User: The target is a cyclophilin-like domain-containing protein from Archaea.

Target sequence: MAEEVTSQKWNRVIFNFGTGESEWEVRGVLRSLRRMARAIFASLPIETEALSFDGREVLIRLDESLRGEFSKEDRIHRAEEGSIIYRPQLPALSLYSEYREIYEPVEKLGEIQRDSLESLQKVCSESALLYVEMVSGEEE

Starting minibinder: MSEYYRKFEEVLRRIDAMTREEKRAEIRRLNSDPEFLRIAREAQEEAQRKGISLHARLFARLR

Predicted complex (target, then binder):
Amino acid sequence: MAEEVTSQKWNRVIFNFGTGESEWEVRGVLRSLRRMARAIFASLPIETEALSFDGREVLIRLDESLRGEFSKEDRIHRAEEGSIIYRPQLPALSLYSEYREIYEPVEKLGEIQRDSLESLQKVCSESALLYVEMVSGEEE
Amino acid sequence: MSEYYRKFEEVLRRIDAMTREEKRAEIRRLNSDPEFLRIAREAQEEAQRKGISLHARLFARLR
């Protein structure tokens, strides 16, 4: 019913980034209608490293088992501020703190919650290399 | 391949072999090290100038 629909939109993920001295909690949601969003959510908790680039993007390494096939129908051309983007060929997730045009084989899986955008911007600006723990944000 | 790019790859390879606790501690140490921060910045800037996907190259080499 409504809870089930909301729960699918509520596939909440918490990204706990850290440099050792600083930590940031970034909250987002994964679209449960997307197969790879479900696969990533089912793999939680994930502990891995992330690379930060030029203040606009943080790239989170995913396990090889989460590699996907390239699909032209899933390609997007724009990442809005707060987009969670899946890069099937790495595999990896990119979190964007700013709007960007994208011409690569990527799929949008979700969005960062508005109240976490400031923290995401700090993550993208503070360090080239971070530790990240991804955990379920669902209350069950 | 520049010296900065190679040094950055070596760091990532070393971290990939670490346990969870070791990895977290090493990342903390590296983020307090101005030399590492310089190496990482230079490697990224070089990749951008040369049109090389730093993401794909670094992750492929960590396998």
């Amino acid at each position: 019913m409504a809870e089930e629909v909301t729960s699918q939109k509520w596939n909440r993920v918490i990204f706990n980034f850290g440099t050792g001295e600083s930590e940031w909690e970034v909250r987002g949601v994964l679209r449960s209608l997307r197969r790879m969003a479900r696969a990533i959510f089912a793999s939680l908790p994930i502990e891995t490293e992330a690379l930060s680039f030029d203040g606009r993007e943080v790239l989170i390494r995913l396990d090889e088992s989460l590699r996907g096939e390239f699909s032209k129908e899933d390609r997007i051309h724009r990442a809005e501020e707060g987009s969670i983007i899946y890069r099937p060929q790495l595999p990896a997730l990119s979190l964007y703190s700013e709007y960007r045009e994208i011409y690569e084989p990527v799929e949008k899986l979700g969005e960062i919650q508005r109240d976490s955008l400031e923290s995401l911007q700090k993550v993208c600006s503070e360090s080239a290399l971070l530790y990240v723990e991804m955990v379920s944000g669902e209350e069950e | 391949m520049s010296e900065y790019y190679r040094k950055f790859e070596e760091v990532l390879r070393r971290i990939d072999a670490m346990t969870r606790e070791e990895k977290r501690a090493e990342i903390r140490r590296l983020n307090s090290d101005p030399e590492f921060l310089r190496i990482a910045r230079e490697a990224q800037e070089e990749a951008q100038r040369k049109g090389i996907s730093l993401h794909a190259r670094l992750f492929a080499r960590l396998r």

Reply: Every structure and effect on binding here is a model's prediction, presumably a reasonable guess, but not a measurement.

User: What does R63S do at the binder's C-terminus?

Reply: It scores above the starting design and is carried forward. The arginine forms a salt bridge with target E64 but also sits near the positive target R67. Serine gives up the bridge and only grazes target R67 and L90, so relief from repulsion probably outweighs the loss.

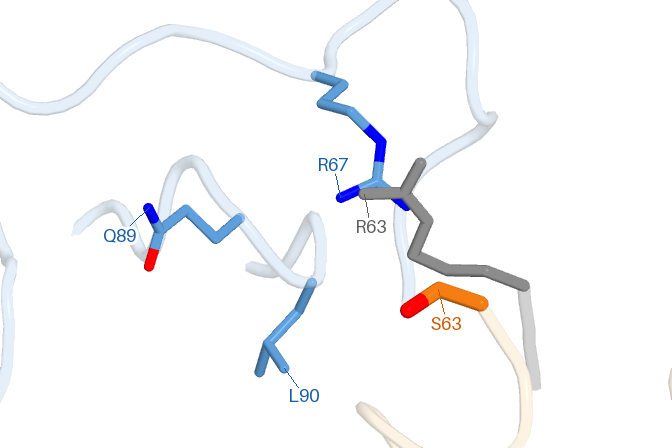
R63S beside target R67, Q89 and L90, with the old binder overlaid on the new pose, the old side chain gray, the new one orange and target residues blue. Throughout, dashed lines are the polar contacts of just the one model drawn; the description keeps to bonds found in a majority of the models.

User: How about F36L, in helix 3?

Reply: Predicted affinity falls relative to the best design so far. The phenylalanine rests against target L129, while leucine finds no lasting partner. Although contacts shift both ways elsewhere, the larger ring seems necessary to reach this hydrophobic spot.

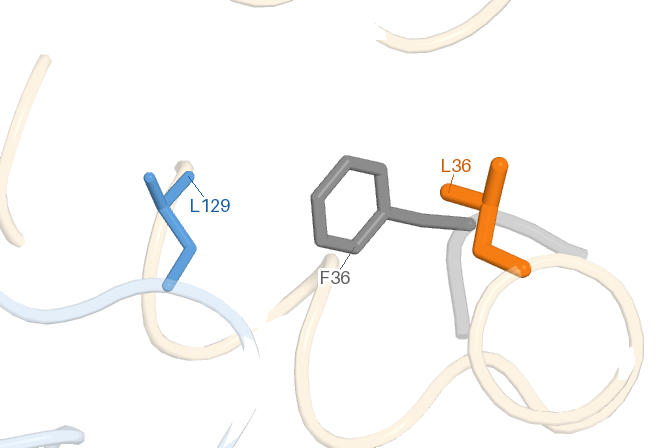
F36L with target L129.

User: And L12N, in helix 1?

Reply: This candidate scores far below the best design so far. Leucine lies against target L51, and the polar asparagine loses hold of the target. Binder N31 also drops its hydrogen bond to target S127, and binder L54 leaves target F53, suggesting that the disturbance spreads.

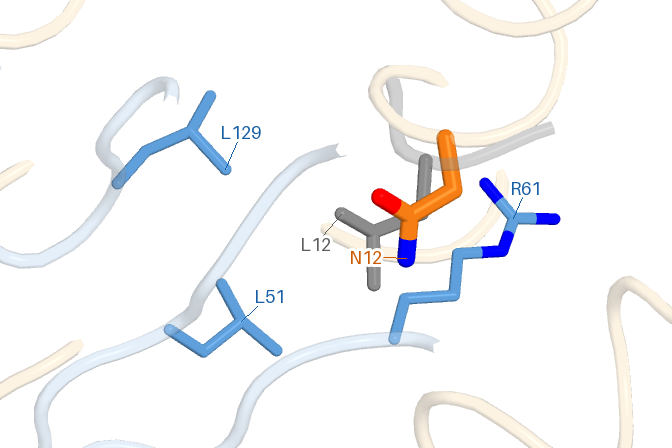
L12N with target L51, R61 and L129.

User: What happens with Q44M, in helix 3?

Reply: It underperforms in silico. Glutamine only brushes target S52 and F53, whereas methionine settles against both and against target A128. However, binder R61 moves near target R61, a like charge, and binder L62 loses contact with that target arginine. These shifts may cancel the extra packing.

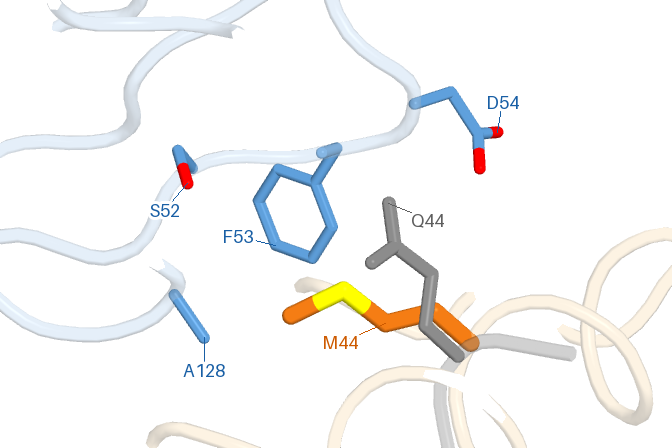
Q44M with target S52, F53, D54 and A128.

User: What about F8T, in helix 1?

Reply: Predicted affinity falls. Phenylalanine spans target L51 and A128, but threonine reaches only L51, and binder L12 slips off that same leucine. The small side chain probably leaves this nonpolar patch underfilled.

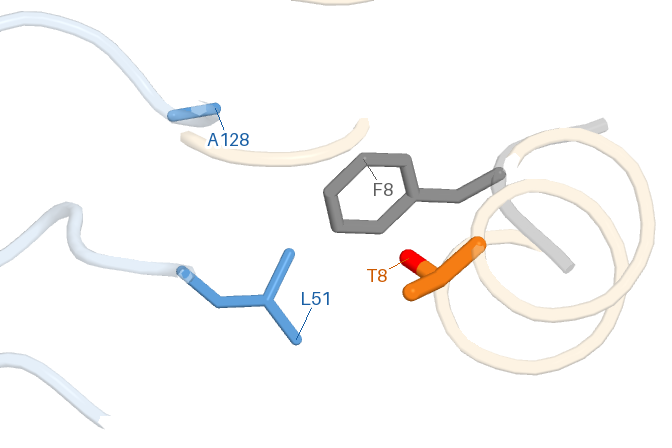
F8T with target L51 and A128.

User: How does R24Q fare, in helix 2?

Reply: It scores below the best design so far. Glutamine lies against target Y131 just as arginine does, though binder F59 loses target A92. The missing positive charge may matter, since arginine suits both an aromatic ring and the nearby acidic target E47.

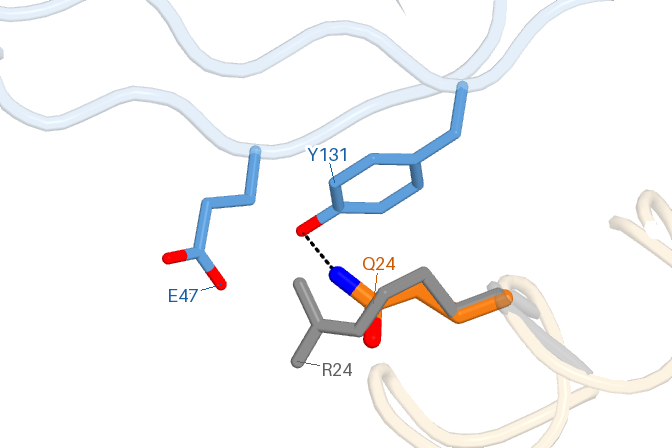
R24Q with target E47 and Y131.

User: And R24E at the same position?

Reply: Predicted affinity falls sharply. The contact with target Y131 again survives, while the bond from binder N31 to target S127 goes. A negative charge near target E47 would plausibly cost more than the neutral glutamine does.

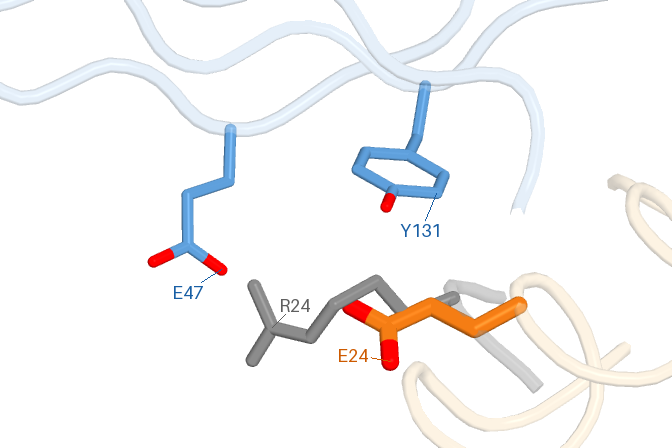
R24E with target E47 and Y131.

User: What comes of A40I, in helix 3?

Reply: The candidate underperforms in silico. Isoleucine presses against target A128, which alanine only skims, but binder F59 loses target L51 and binder L62 loses target R61. The added bulk may nudge helix 4 out of place.

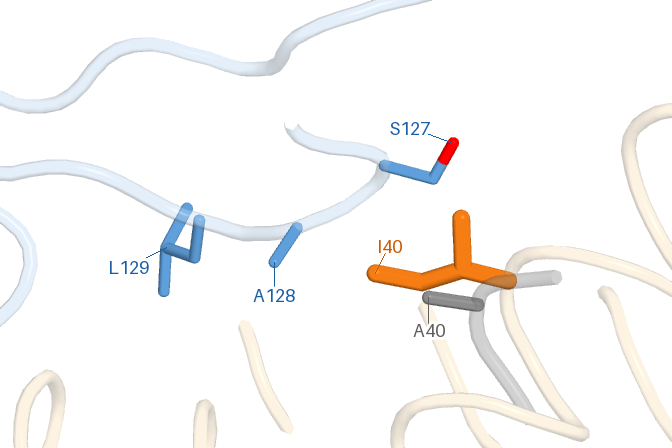
A40I with target S127, A128 and L129.

User: What does F59K do, in helix 4?

Reply: It scores below the best design so far. The ring nestles among target L51, L59, R61, L90 and A92, and lysine retains only a glancing contact with L90. A flexible, charged chain is probably a poor fit for a largely hydrophobic site bordered by arginine.

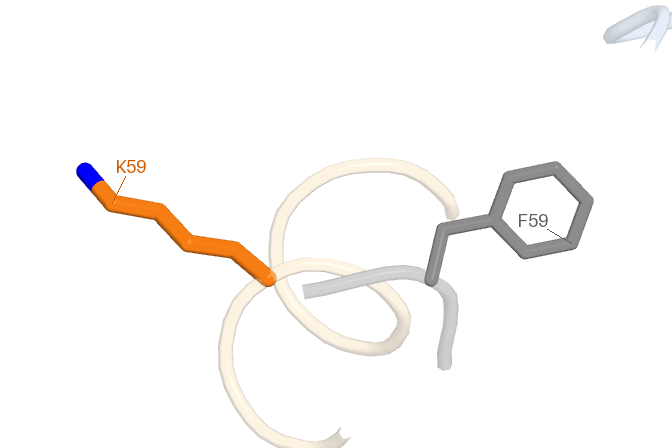
F59K, with the old binder overlaid on the new pose.

User: Back in helix 1, how does L12V do?

Reply: Predicted affinity drops steeply. Valine is nonpolar but shorter than leucine, and it hardly reaches target L51. The bond from binder N31 to target S127 also disappears. Hydrophobicity alone appears insufficient, and valine is also less comfortable in a helix.

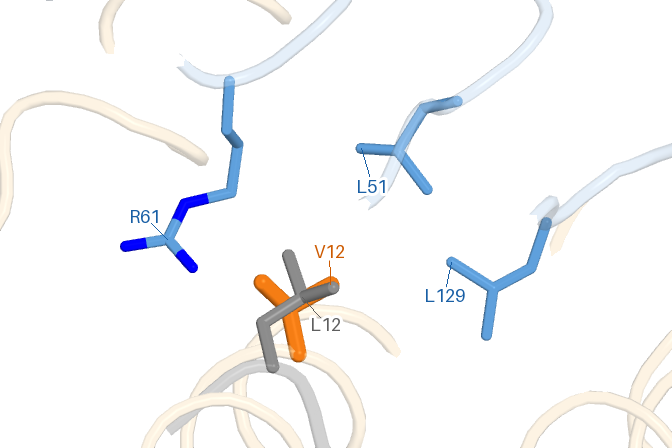
L12V with target L51, R61 and L129.

User: What about L54E, at the start of helix 4?

Reply: It underperforms in silico. Leucine leans on target F53, whereas glutamate makes no persistent contact, and binder F59 loses target A92. A carboxylate likely prefers water to the face of that ring.

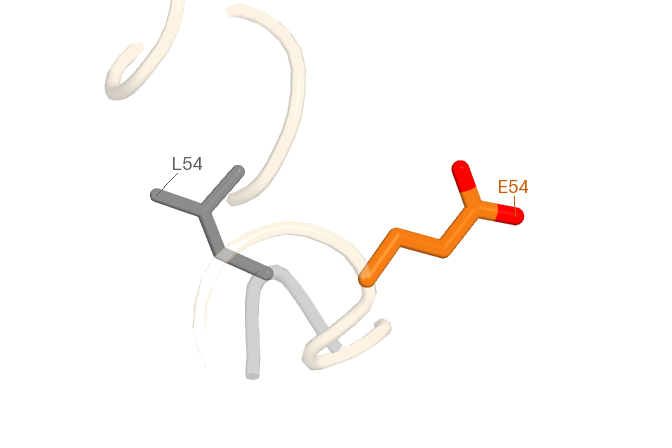
L54E, with the old binder overlaid on the new pose.

User: And R24V, in helix 2?

Reply: This one scores far below the best design so far. Valine scarcely meets target Y131, which arginine lies against. Taken with glutamine and glutamate, it suggests that the position benefits from both length and positive charge.

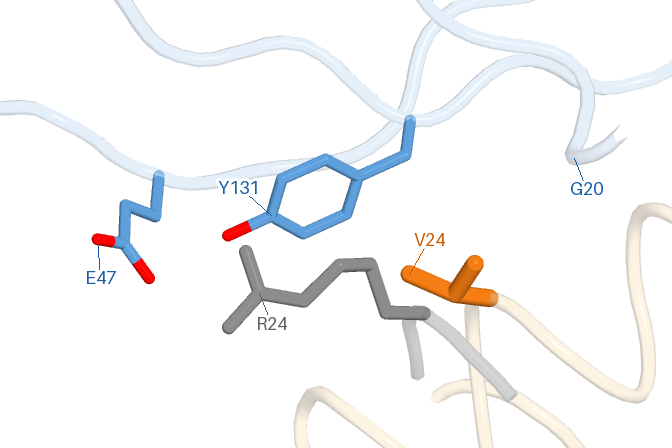
R24V with target G20, E47 and Y131.

User: How does L12Q compare?

Reply: It underperforms by a wide margin in silico. Glutamine trades target L51 for target R61, and binder N31 again loses its bond to target S127. Asparagine, valine and glutamine all weaken the L51 contact, pointing to a need for leucine's combination of reach and hydrophobicity.

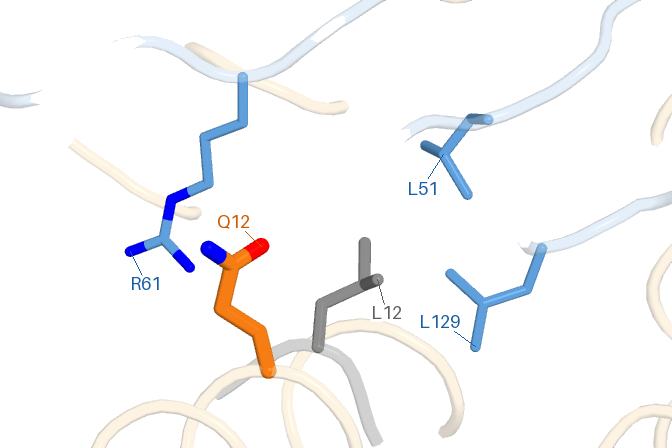
L12Q with target L51, R61 and L129.

User: What happens with H55P, early in helix 4?

Reply: Predicted affinity rises, and the substitution is kept alongside R63S. Histidine contacts target F53, E57, L59 and R87, with a hydrogen bond to E57. Proline gives up E57 and R87, keeps F53 and L59, and adds target L51. Binder F8, A43 and A47 also close in on target F53. Proline is well tolerated in a helix's first turn, and its compact ring probably allows a snugger hydrophobic fit.

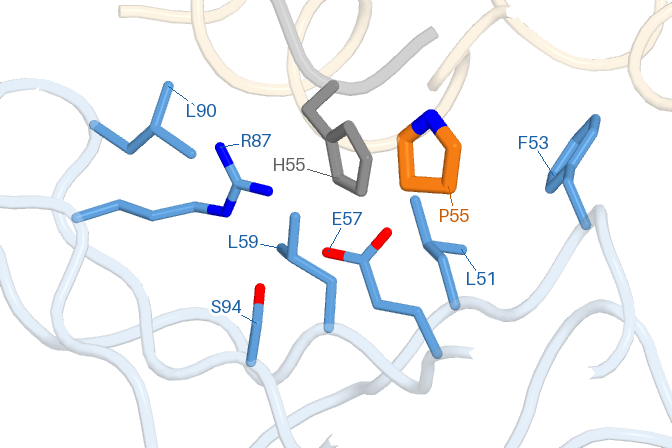
H55P with target residues including L51, F53, E57, L59 and R87.

User: What about L54Q, next door?

Reply: It scores about level with the best design so far and is not adopted. Glutamine preserves leucine's contact with target F53, while contacts elsewhere are both gained and lost. The position seems to accept a neutral polar residue better than a negative one, although glutamate is tested without P55.

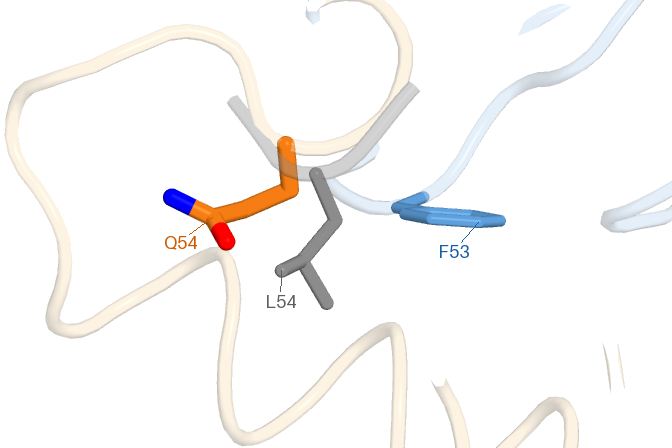
L54Q with target F53.

User: And S53N, in the loop before helix 4?

Reply: It outperforms the best design so far in silico and is carried forward. Serine only grazes target E57 and R100, while the longer asparagine hydrogen-bonds to E57, the partner that binder H55 used to engage. Binder R20 gains a salt bridge with target E47, binder I15 meets target E49, and binder L12 shifts from target L51 to E49. The new hydrogen bond is a likely contributor, helped perhaps by these adjustments.

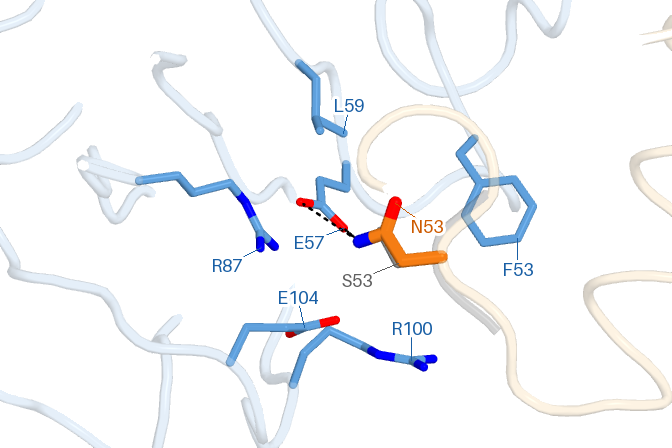
S53N with target residues including F53, E57, R100 and E104.

User: How does A47P fare, in helix 3?

Reply: Predicted affinity falls a long way. Alanine sits against target F53, but proline loses that contact, and binder F59 lets go of target L90. Unlike position 55, this site lies well into its helix, where proline probably breaks the backbone hydrogen bonding.

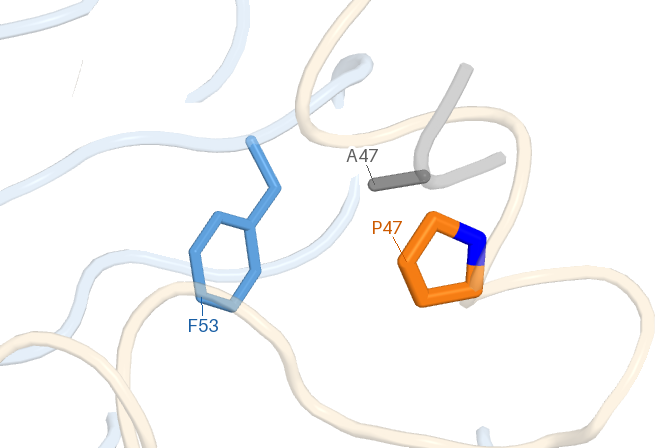
A47P with target F53.

User: What does L62N do, at the end of helix 4?

Reply: It scores far below the best design so far. Leucine has only a faint contact with target R61 and asparagine has none, which hardly explains so large a drop. The bond from binder N53 to target E57 and the salt bridge from binder R20 to target E133 also vanish, so leucine may support the binder's own fold.

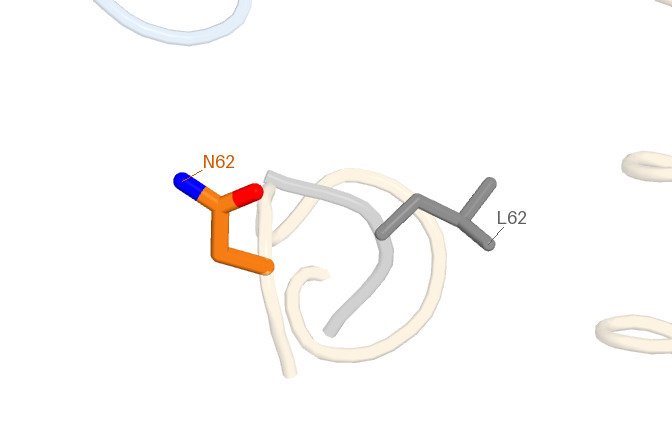
L62N, with the old binder overlaid on the new pose.

User: Which design comes out best overall?

Reply: The one combining R63S, H55P and S53N. It scores far above the starting design, and its interface is predicted with confidence.

Final sequence: MSEYYRKFEEVLRRIDAMTREEKRAEIRRLNSDPEFLRIAREAQEEAQRKGINLPARLFARLS

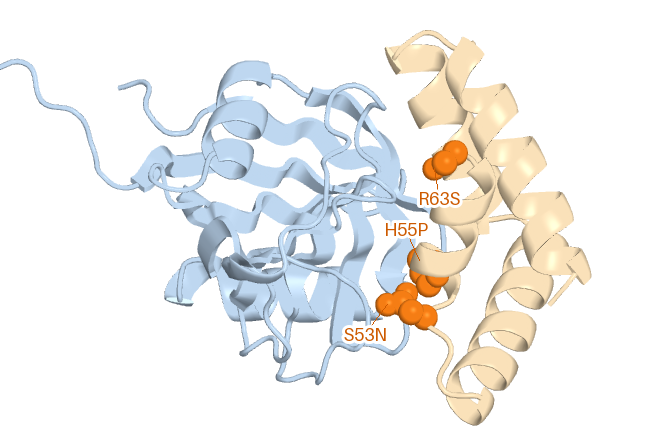
The whole final complex, with the target pale blue, the binder pale orange and the side chains that differ from the start as orange spheres.

User: What does this target want from a binder?

Reply: The predictions favor close nonpolar cover of target L51, F53, L59 and L129. On the binder, that means large aromatic rings at 8, 36 and 59, leucine at 12, alanine at 47 and proline at 55. Position 54 can meet target F53 with leucine or glutamine, and leucine is preferred at 62, perhaps for structural reasons.

Around this core, they favor binder R24 against target Y131, binder N53 bonding to target E57, and a small, neutral binder S63, which in the final model hydrogen-bonds to target R67 and the backbone of target L90. Binder D16, R20, K23 and R28 form salt bridges, while binder I27 and N31 hold the strand around target L129, though none of these is tested by substitution.

The predictions argue against shrinking the hydrophobic anchors, negative charge at binder 24 or 54, positive charge at 59 or 63, and proline deep in helix 3. Isoleucine at 40 and methionine at 44 are also disfavored, as each adds local contact while the design as a whole loses predicted affinity.